The target is SchA/CurD from Streptomyces.

Target sequence: MTDASPKFAAVTWNVKPGTEEEVAEILRAGGRPDSFEITRPDGSPAGRLLATAIFMRGNQIVRVVQYEGEPEALMRHMATQPAVQKVEALLDPYLEKPRPTESPEGFRQFFLDSTMRCLQVRYADRPL

Starting binder sequence: SSAEERLESMIEFLDEMEEETKKLGKEGKLSKKETKKLLKSARALKAFFQQLKDEGDSDEDEVAQFIIIQFFFYGPKFYYVILVLNQ

Computed backbone of the complex, before any changes:
């Protein structure tokens, strides 16, 4: 197994039924990250954000990211992007379920509901 | 193991978030209500990662997914506290 290959992550969540077009407008209008280069707090390189895409089916949203580097570095990079912060604030009233805040069991259930298994990856420039 | 190292790193990060949240609450930059809510969230999330570490069943990719998921839903709030309100 090689950790050098680009990685994919996908998450899913729902918005309140009946708000789908309002949410879609917010997501379409969302700005690009300022940088697709992932940096540590001291500015040194830590990876790359290769692609991000957001899909909607009914009131269900799926976000996919493709990145290189460690998930912790990706986390820090995305959190500091003004476009991400703005969209998150605009979407908060539309979330179907409130974010869990109170118990480890609540977080476990939320993660089980939100995770999407990556079943297969293929790259155009590799035979497999 | 890499999974254990990632879990330990997340627990350390959440310890830091607790300390920064307490500091901002004490300095008046967060309300008492906001402070209590953020502390409760950080502690519950830390307890969850500690449970995963104690169980020992997680692999590196599963832990990475959990780190990314918690980040999409809580990262901007935690980093907003550190990066914006400490300015």
């Amino acid at each position: 197994m090689t950790d050098a290959s680009p990685k994919f992550a996908a998450v899913t969540w729902n918005v309140k039924p009946g708000t789908e077009e309002e949410v879609a407008e917010i997501l379409r209008a969302g700005g690009r990250p300022d940088s697709f280069e992932i940096t540590r707090p001291d500015g040194s390189p830590a990876g790359r954000l290769l692609a991000t895409a957001i899909f909607m089916r009914g009131n269900q949203i799926v976000r996919v990211v493709q990145y290189e580097g460690e998930p912790e570095a990706l986390m820090r990079h995305m959190a500091t992007q003004p476009a991400v912060q703005k969209v998150e604030a605009l979407l908060d009233p539309y979330l179907e379920k409130p974010r869990p805040t109170e118990s480890p069991e609540g977080f476990r259930q939320f993660f089980l509901d939100s995770t999407m298994r990556c079943l297969q990856v293929r790259y155009a420039d590799r035979p497999l | 193991s890499s999974a254990e190292e990632r879990l330990e790193s997340m627990i350390e990060f959440l310890d830091e978030m607790e300390e920064e949240t307490k500091k901002l609450g004490k300095e008046g930059k967060l309300s008492k209500k906001e402070t209590k809510k953020l502390l409760k969230s950080a502690r519950a999330l830390k307890a969850f990662f500690q449970q995963l570490k104690d169980e020992g069943d997680s692999d590196e990719d599963e832990v990475a997914q959990f780190i990314i998921i918690q980040f999409f839903f809580y990262g901007p709030k935690f980093y907003y506290v550190i990066l914006v309100l400490n300015q």

All structures and outcomes described here are computed, and no statement about binding rests on an experiment.

## Design 1: Phe71→Met

Set against the starting binder, the Phe71→Met variant is predicted to bind far more strongly, and it becomes the parent. In the binder's third helix, Phe71 lies against target Met75, Met78 and Ala79. Methionine keeps both methionine contacts and exchanges Ala79 for Leu74, while binder Glu16 gains a salt bridge to target Arg76. A flexible side chain probably fits this hydrophobic stretch of target helix better than a rigid ring.

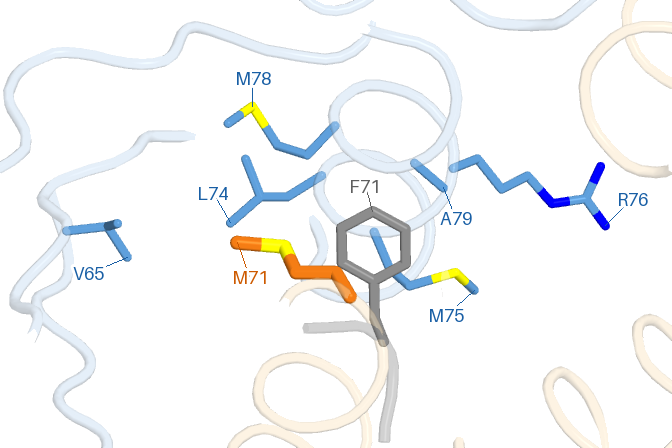
Phe71→Met near target Leu74, Met75, Met78 and Ala79, with the old side chain in gray, the new one in orange and target residues in blue. Each close-up shows one of several predicted models, with close polar atoms joined by dashes; some don't hold up in repeat predictions, and the text doesn't count them.

## Design 2: Ile69→Ala

With Ile69→Ala, the modelled hold on the target is neither tighter nor looser, and the parent stays. Isoleucine reaches from the third helix to target Val11, Phe110, Phe111, Ser114 and Thr115, whereas alanine touches only Phe111. Binder Gln65 and Phe66 now meet target Thr115, which may compensate, although binder Tyr74 loses contacts, including its hydrogen bond to the target's Pro100 backbone.

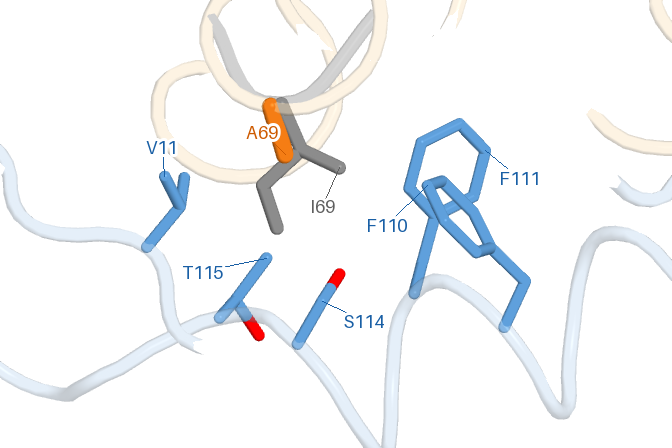
Ile69→Ala beside target Val11, Phe110, Phe111, Ser114 and Thr115.

## Design 3: Phe48→Tyr and Phe49→Ile

The variant carrying Phe48→Tyr and Phe49→Ile is dropped, as its predicted binding is far worse. Both positions lie in the second helix. Tyr48 still meets target Pro104, Phe107 and Arg108 but loses Phe111, and Ile49 gives up a marginal contact with that same ring. The salt bridge from binder Glu55 to target Arg108 also disappears. A hydroxyl may be unwelcome on this largely nonpolar face, but the two swaps cannot be separated.

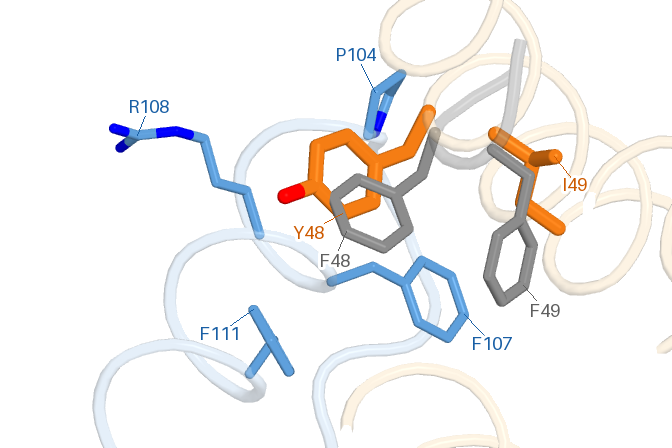
Phe48→Tyr and Phe49→Ile with target Pro104, Phe107, Arg108 and Phe111.

## Design 4: Ser41→Tyr, Gln65→Tyr and Phe72→His

Together, Ser41→Tyr, Gln65→Tyr and Phe72→His are computed to be detrimental, so the parent is retained. Tyr41 replaces a hydrogen bond to the target's Thr101 backbone with simple packing, and Tyr65 leans on target Thr115. His72 keeps target Val11 and finds Trp13, but loses Arg63 and Val65. Either the missing hydrogen bond or a more polar ring against the target's strands could contribute.

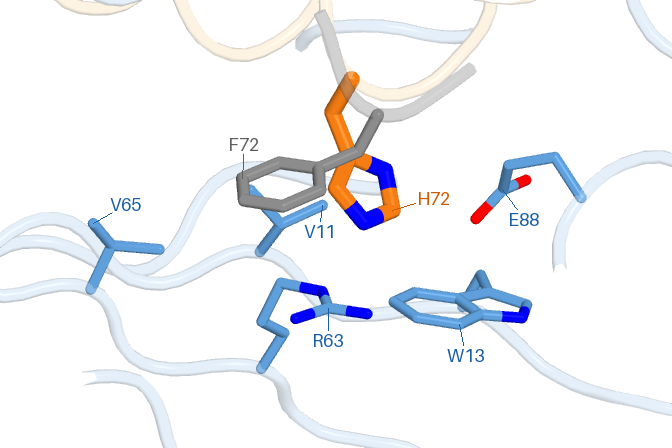
Phe72→His among target Val11, Trp13, Arg63 and Val65.

## Design 5: Met71→Phe and Ile82→Thr

Under Met71→Phe and Ile82→Thr, predicted affinity goes down, and neither swap is kept. The restored ring touches target Met78, Ala79 and Val84 but leaves Leu74 and Met75. Thr82, further along the third helix, retains target Ala79 and loses Thr80. The result agrees with the preference for methionine in design 1, though the smaller, polar threonine may share the cost.

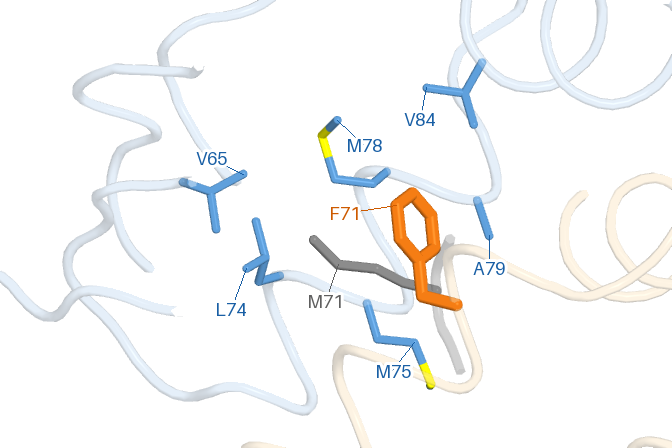
Met71→Phe with target Leu74, Met75, Met78, Ala79 and Val84.

## Design 6: Ile82→Phe

The Ile82→Phe variant is expected to bind about as well as the parent, which remains in place. Like threonine, phenylalanine touches target Ala79 but not Thr80, which binder Asn86 now contacts. Position 82 thus seems to have room for a larger hydrophobic group without rewarding it.

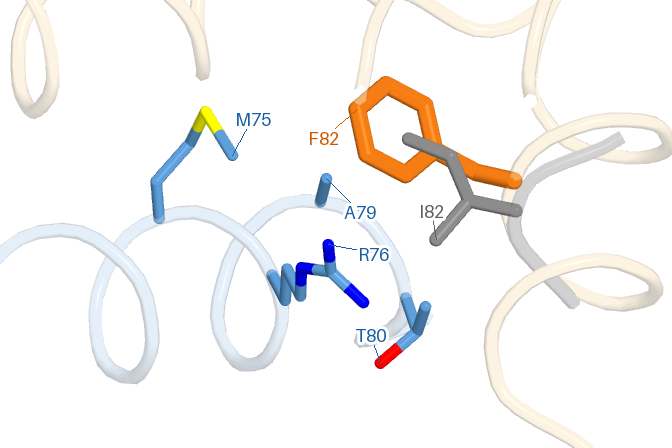
Ile82→Phe near target Ala79 and Thr80.

## Design 7: Leu52→Ile and Ala64→Val

The effect of Leu52→Ile with Ala64→Val on the predicted hold is negligible, and the pair is set aside. Either isomer at position 52 only grazes target Arg108, and valine at 64 rests on target Pro71 just as alanine does. These conservative swaps find no new partner, which plausibly explains the unchanged result.

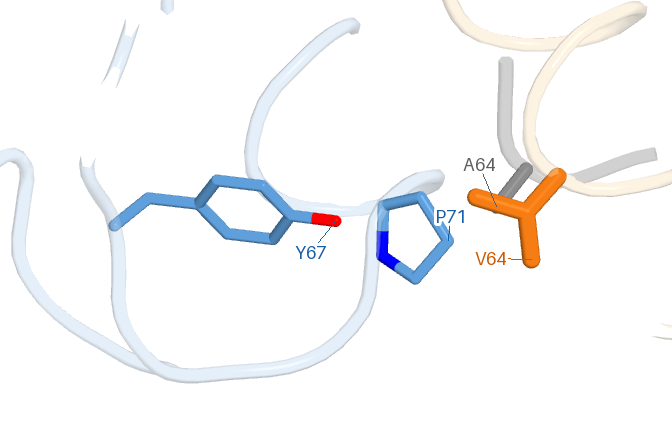
Ala64→Val beside target Tyr67 and Pro71.

## Design 8: Gln70→Phe and Lys77→Met

The variant with Gln70→Phe and Lys77→Met binds better in the model and is the new parent. Gln70 only brushes target Met75 and Phe111, whereas phenylalanine packs against both, linking two target helices. Met77 likewise settles on target Thr101, which lysine scarcely reaches. Nearby, binder Gln65 gains a hydrogen bond to the target's Ala10 backbone, and binder Phe66 meets target Leu112. Replacing loosely engaged polar groups with hydrophobic ones probably helps, although neither swap can be credited alone.

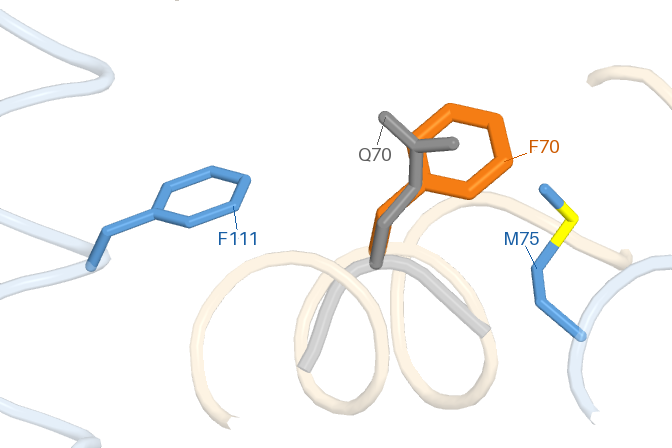
Gln70→Phe with target Met75 and Phe111.

## Design 9: Asp61→Glu

Asp61→Glu is computed to be inconsequential and is not carried forward. Aspartate has no stable partner on the target, while the longer glutamate hydrogen-bonds to the backbone of target Cys118. Binder Gln65 meanwhile loses its bond to target Ala10, so one polar contact may simply offset another.

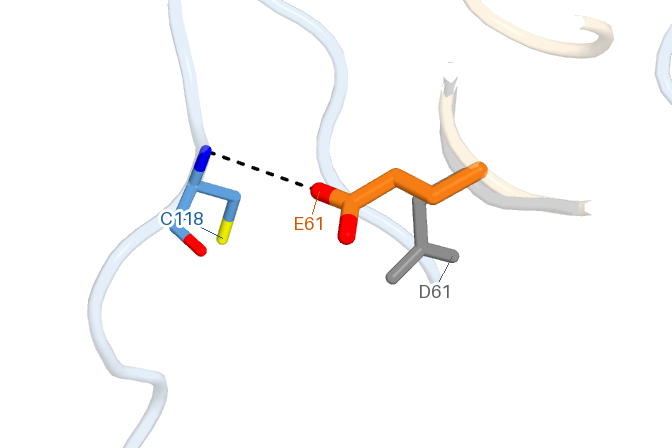
Asp61→Glu and target Cys118.

## Design 10: Arg6→Lys, Phe66→Leu and Tyr74→His

Under Arg6→Lys, Phe66→Leu and Tyr74→His, predicted affinity falls sharply, and the parent stands. Lys6, in the first helix, preserves the salt bridge to target Glu70. Leu66 keeps target Phe111 but loses Leu112 and Thr115. His74 retains target Phe107 and Phe111, while giving up Arg99, Phe110 and the hydrogen bond to the Pro100 backbone. Shrinking two aromatic side chains around the target's phenylalanines is the likeliest cause, though their shares are unknown.

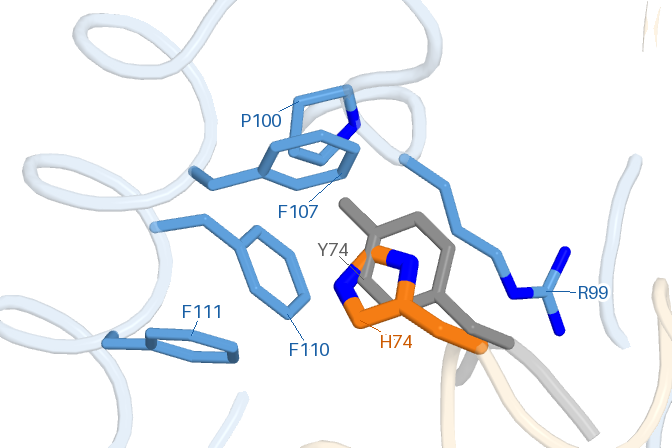
Tyr74→His with target Arg99, Pro100, Phe107, Phe110 and Phe111.

## Design 11: Glu62→Asp and Tyr74→Leu

Compared with the parent, the variant with Glu62→Asp and Tyr74→Leu is a weaker predicted binder and is discarded. Asp62 loses only a glancing contact with target Leu112. Leu74, like histidine, touches target Phe107 and Phe111 but neither reaches Arg99 and Phe110 nor bonds to Pro100. Because Glu62 is so lightly engaged, suspicion falls mainly on the loss of tyrosine.

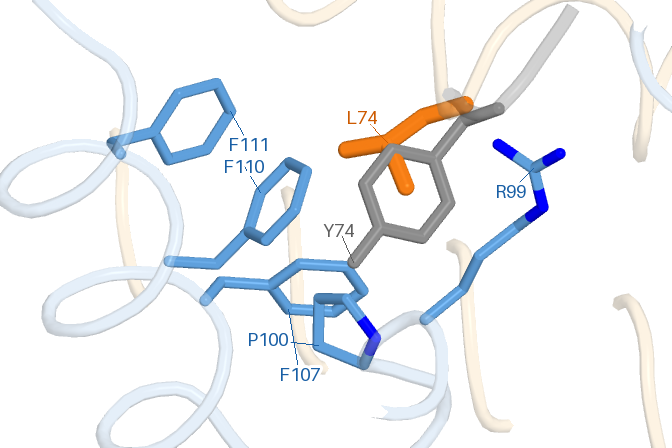
Tyr74→Leu near target Arg99, Pro100, Phe107, Phe110 and Phe111.

## Design 12: Gln51→Glu

After Gln51→Glu, the computed hold is essentially unchanged, as is the parent. Glutamine, in the second helix, lies at the fringe of target Pro104 and Arg108, and glutamate forms a salt bridge with that arginine. The charges are complementary, but such a pair may yield little once the cost of displacing water is paid.

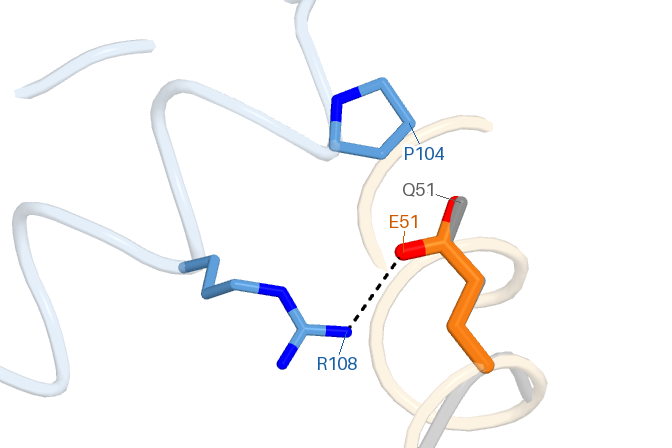
Gln51→Glu beside target Pro104 and Arg108.

## Design 13: Ile69→Ala

Applied to the present parent, Ile69→Ala brings no predicted gain or loss and is not adopted. Alanine again keeps only target Phe111, and binder Gln65 again moves against target Thr115. Two neutral results in different backgrounds suggest that isoleucine's extensive contacts contribute little on balance.

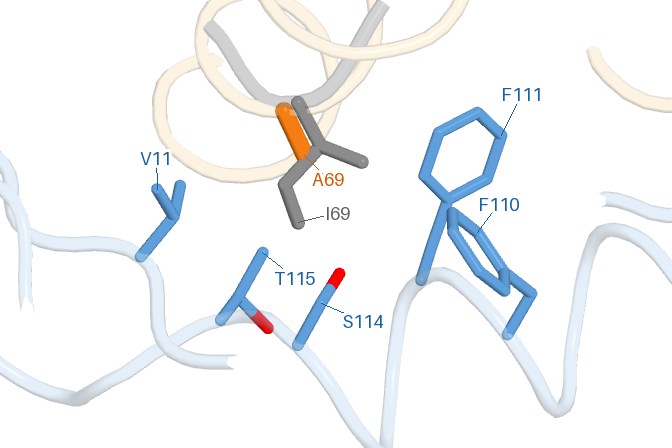
Ile69→Ala with target Val11, Phe110, Phe111, Ser114 and Thr115.

## Design 14: Ala64→Asn and Tyr74→Leu

The modelled verdict on Ala64→Asn with Tyr74→Leu is unfavorable, so the parent is kept. Asn64 maintains the contact with target Pro71. This time Leu74 touches target Pro100, Phe107, Phe110 and Phe111, but it still lacks the Arg99 contact and the backbone hydrogen bond. As in design 11, binder Phe66 loses target Leu112 and Thr115. The recurrence implicates leucine, although asparagine is not tested separately.

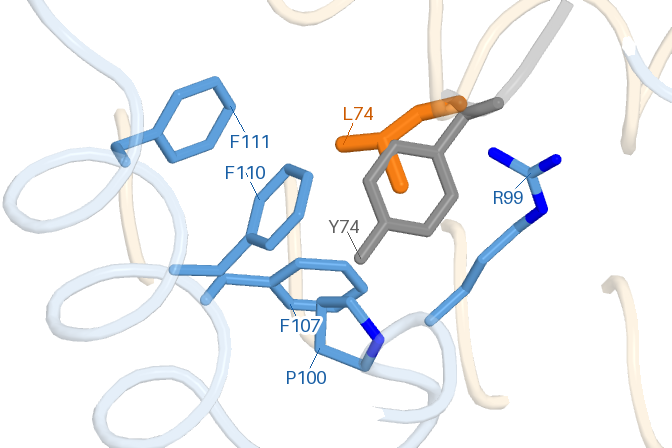
Tyr74→Leu among target Arg99, Pro100, Phe107, Phe110 and Phe111.

## Design 15: Ser9→Val, Lys40→Asn and Asn86→Asp

Under Ser9→Val, Lys40→Asn and Asn86→Asp, expected affinity holds steady, and none is retained. Val9 touches target Glu72 as serine does. Asn40 turns a salt bridge with target Glu102 into a hydrogen bond, while Asp86 leaves target Thr80 to contact Pro41 and form a salt bridge with Arg76. The lost and gained ion pairs may cancel, or both may matter little.

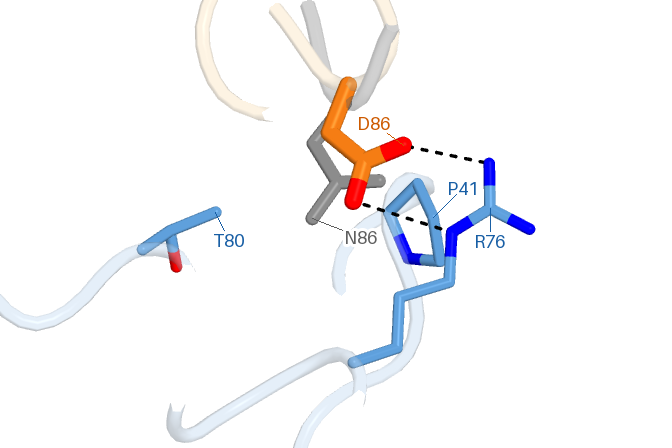
Asn86→Asp with target Pro41, Arg76 and Thr80.

## Design 16: Phe70→Leu and Phe72→Tyr

The variant combining Phe70→Leu and Phe72→Tyr is predicted to be equivalent to the parent and does not replace it. Leu70 keeps target Met75 but loses Phe111, and Tyr72 keeps target Arg63 but loses Val11 and Val65. The contacts do not explain why these losses are tolerated.

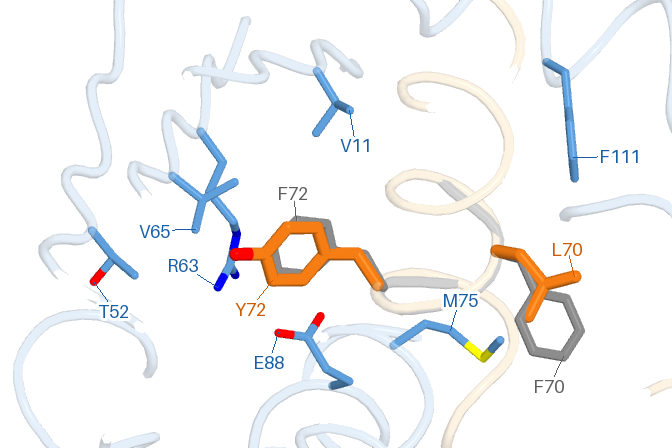
Phe72→Tyr and Phe70→Leu with target Val11, Arg63, Val65, Met75 and Phe111.

## Design 17: Ser41→Ala, Phe48→Met and Ile69→Ala

With Ser41→Ala, Phe48→Met and Ile69→Ala, the predicted hold is tighter, and this design becomes the parent. Ala41 forfeits the hydrogen bond to target Thr101 and only skims the surface. Met48 preserves the contacts with target Pro104, Phe107, Arg108 and Phe111. Ala69 again touches only target Phe111, while binder Phe73 gains target Val11. Since Ala69 is neutral alone, the benefit probably comes from the second-helix swaps or from the combination, perhaps through a closer fit of the flexible methionine.

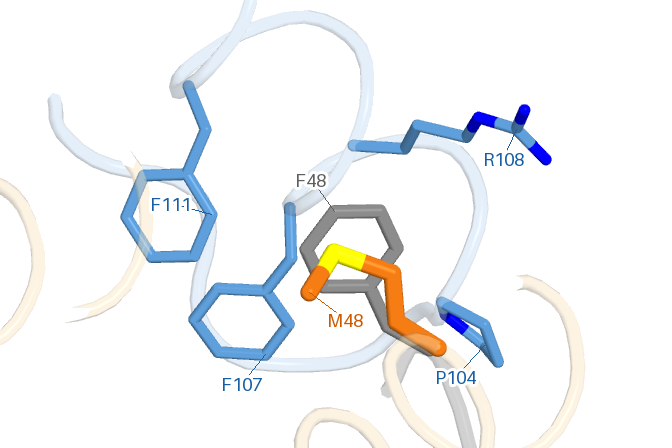
Phe48→Met against target Pro104, Phe107, Arg108 and Phe111.

## Design 18: Ala69→Ile and Tyr74→Phe

The variant with Ala69→Ile and Tyr74→Phe is computed to bind worse and is dropped. Ile69 recovers its former contacts, while binder Gln65 loses target Thr115 and a hydrogen bond to the Met116 backbone. Phe74 still meets target Arg99 and all three phenylalanines but cannot hydrogen-bond to Pro100. The missing hydroxyl is a plausible cause. However, design 2 loses that bond without penalty, and isoleucine may fit this parent less well than earlier ones.

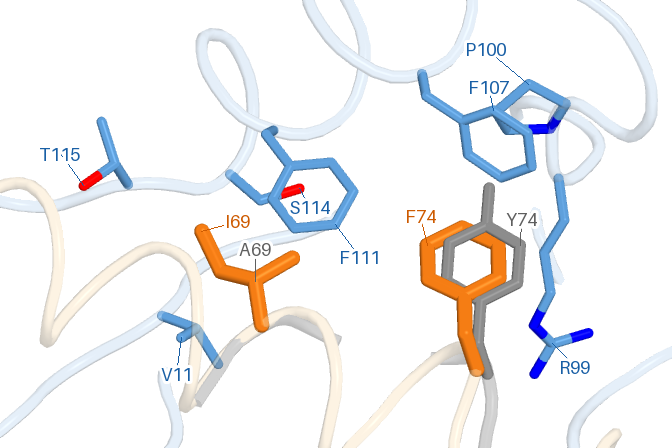
Tyr74→Phe and Ala69→Ile with target Val11, Arg99, Pro100, Phe107, Phe111, Ser114 and Thr115.

## The final design and the target's preferences

The best design overall is design 17, which is predicted to bind far better than the start and has a confidently modelled interface. It carries Ser41→Ala, Phe48→Met, Ile69→Ala, Gln70→Phe, Phe71→Met and Lys77→Met.

Final binder sequence: SSAEERLESMIEFLDEMEEETKKLGKEGKLSKKETKKLLKAARALKAMFQQLKDEGDSDEDEVAQFIIAFMFFYGPMFYYVILVLNQ

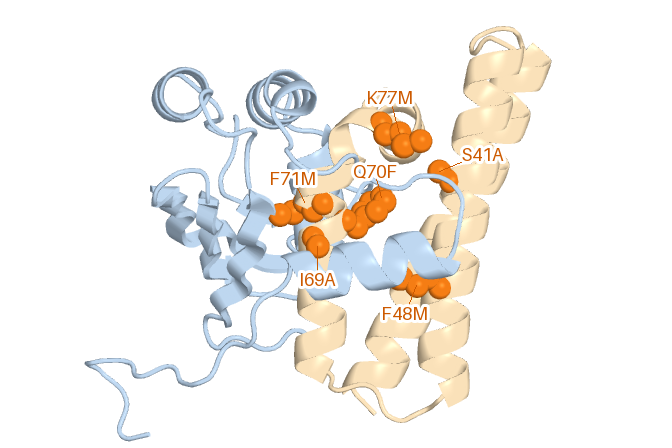
The final complex, with the target in pale blue, the binder in pale orange and side chains that differ from the start as orange spheres.

The predictions favor a largely hydrophobic interface carried by the binder's third helix and supported by its second. The clearest preference is for methionine over phenylalanine at binder position 71, against target Leu74, Met75 and Met78. Tyrosine is favored at 74, where it meets target Phe107, Phe110 and Phe111 and hydrogen-bonds to the Pro100 backbone. Every design replacing it fares worse, though always alongside other swaps. Binder Phe66, Phe72 and Phe73 supply further aromatic packing. The models also favor nonpolar residues at 70 and 77 as a pair, and Met48 together with small side chains at 41 and 69.

The predictions argue against histidine, leucine or phenylalanine at binder position 74. With less certainty, they also discourage Tyr48 combined with Ile49, histidine at 72 and leucine at 66. Extra bulk at 64 or 82 and new polar contacts from 51, 61 or 86 bring no computed gain in the designs examined.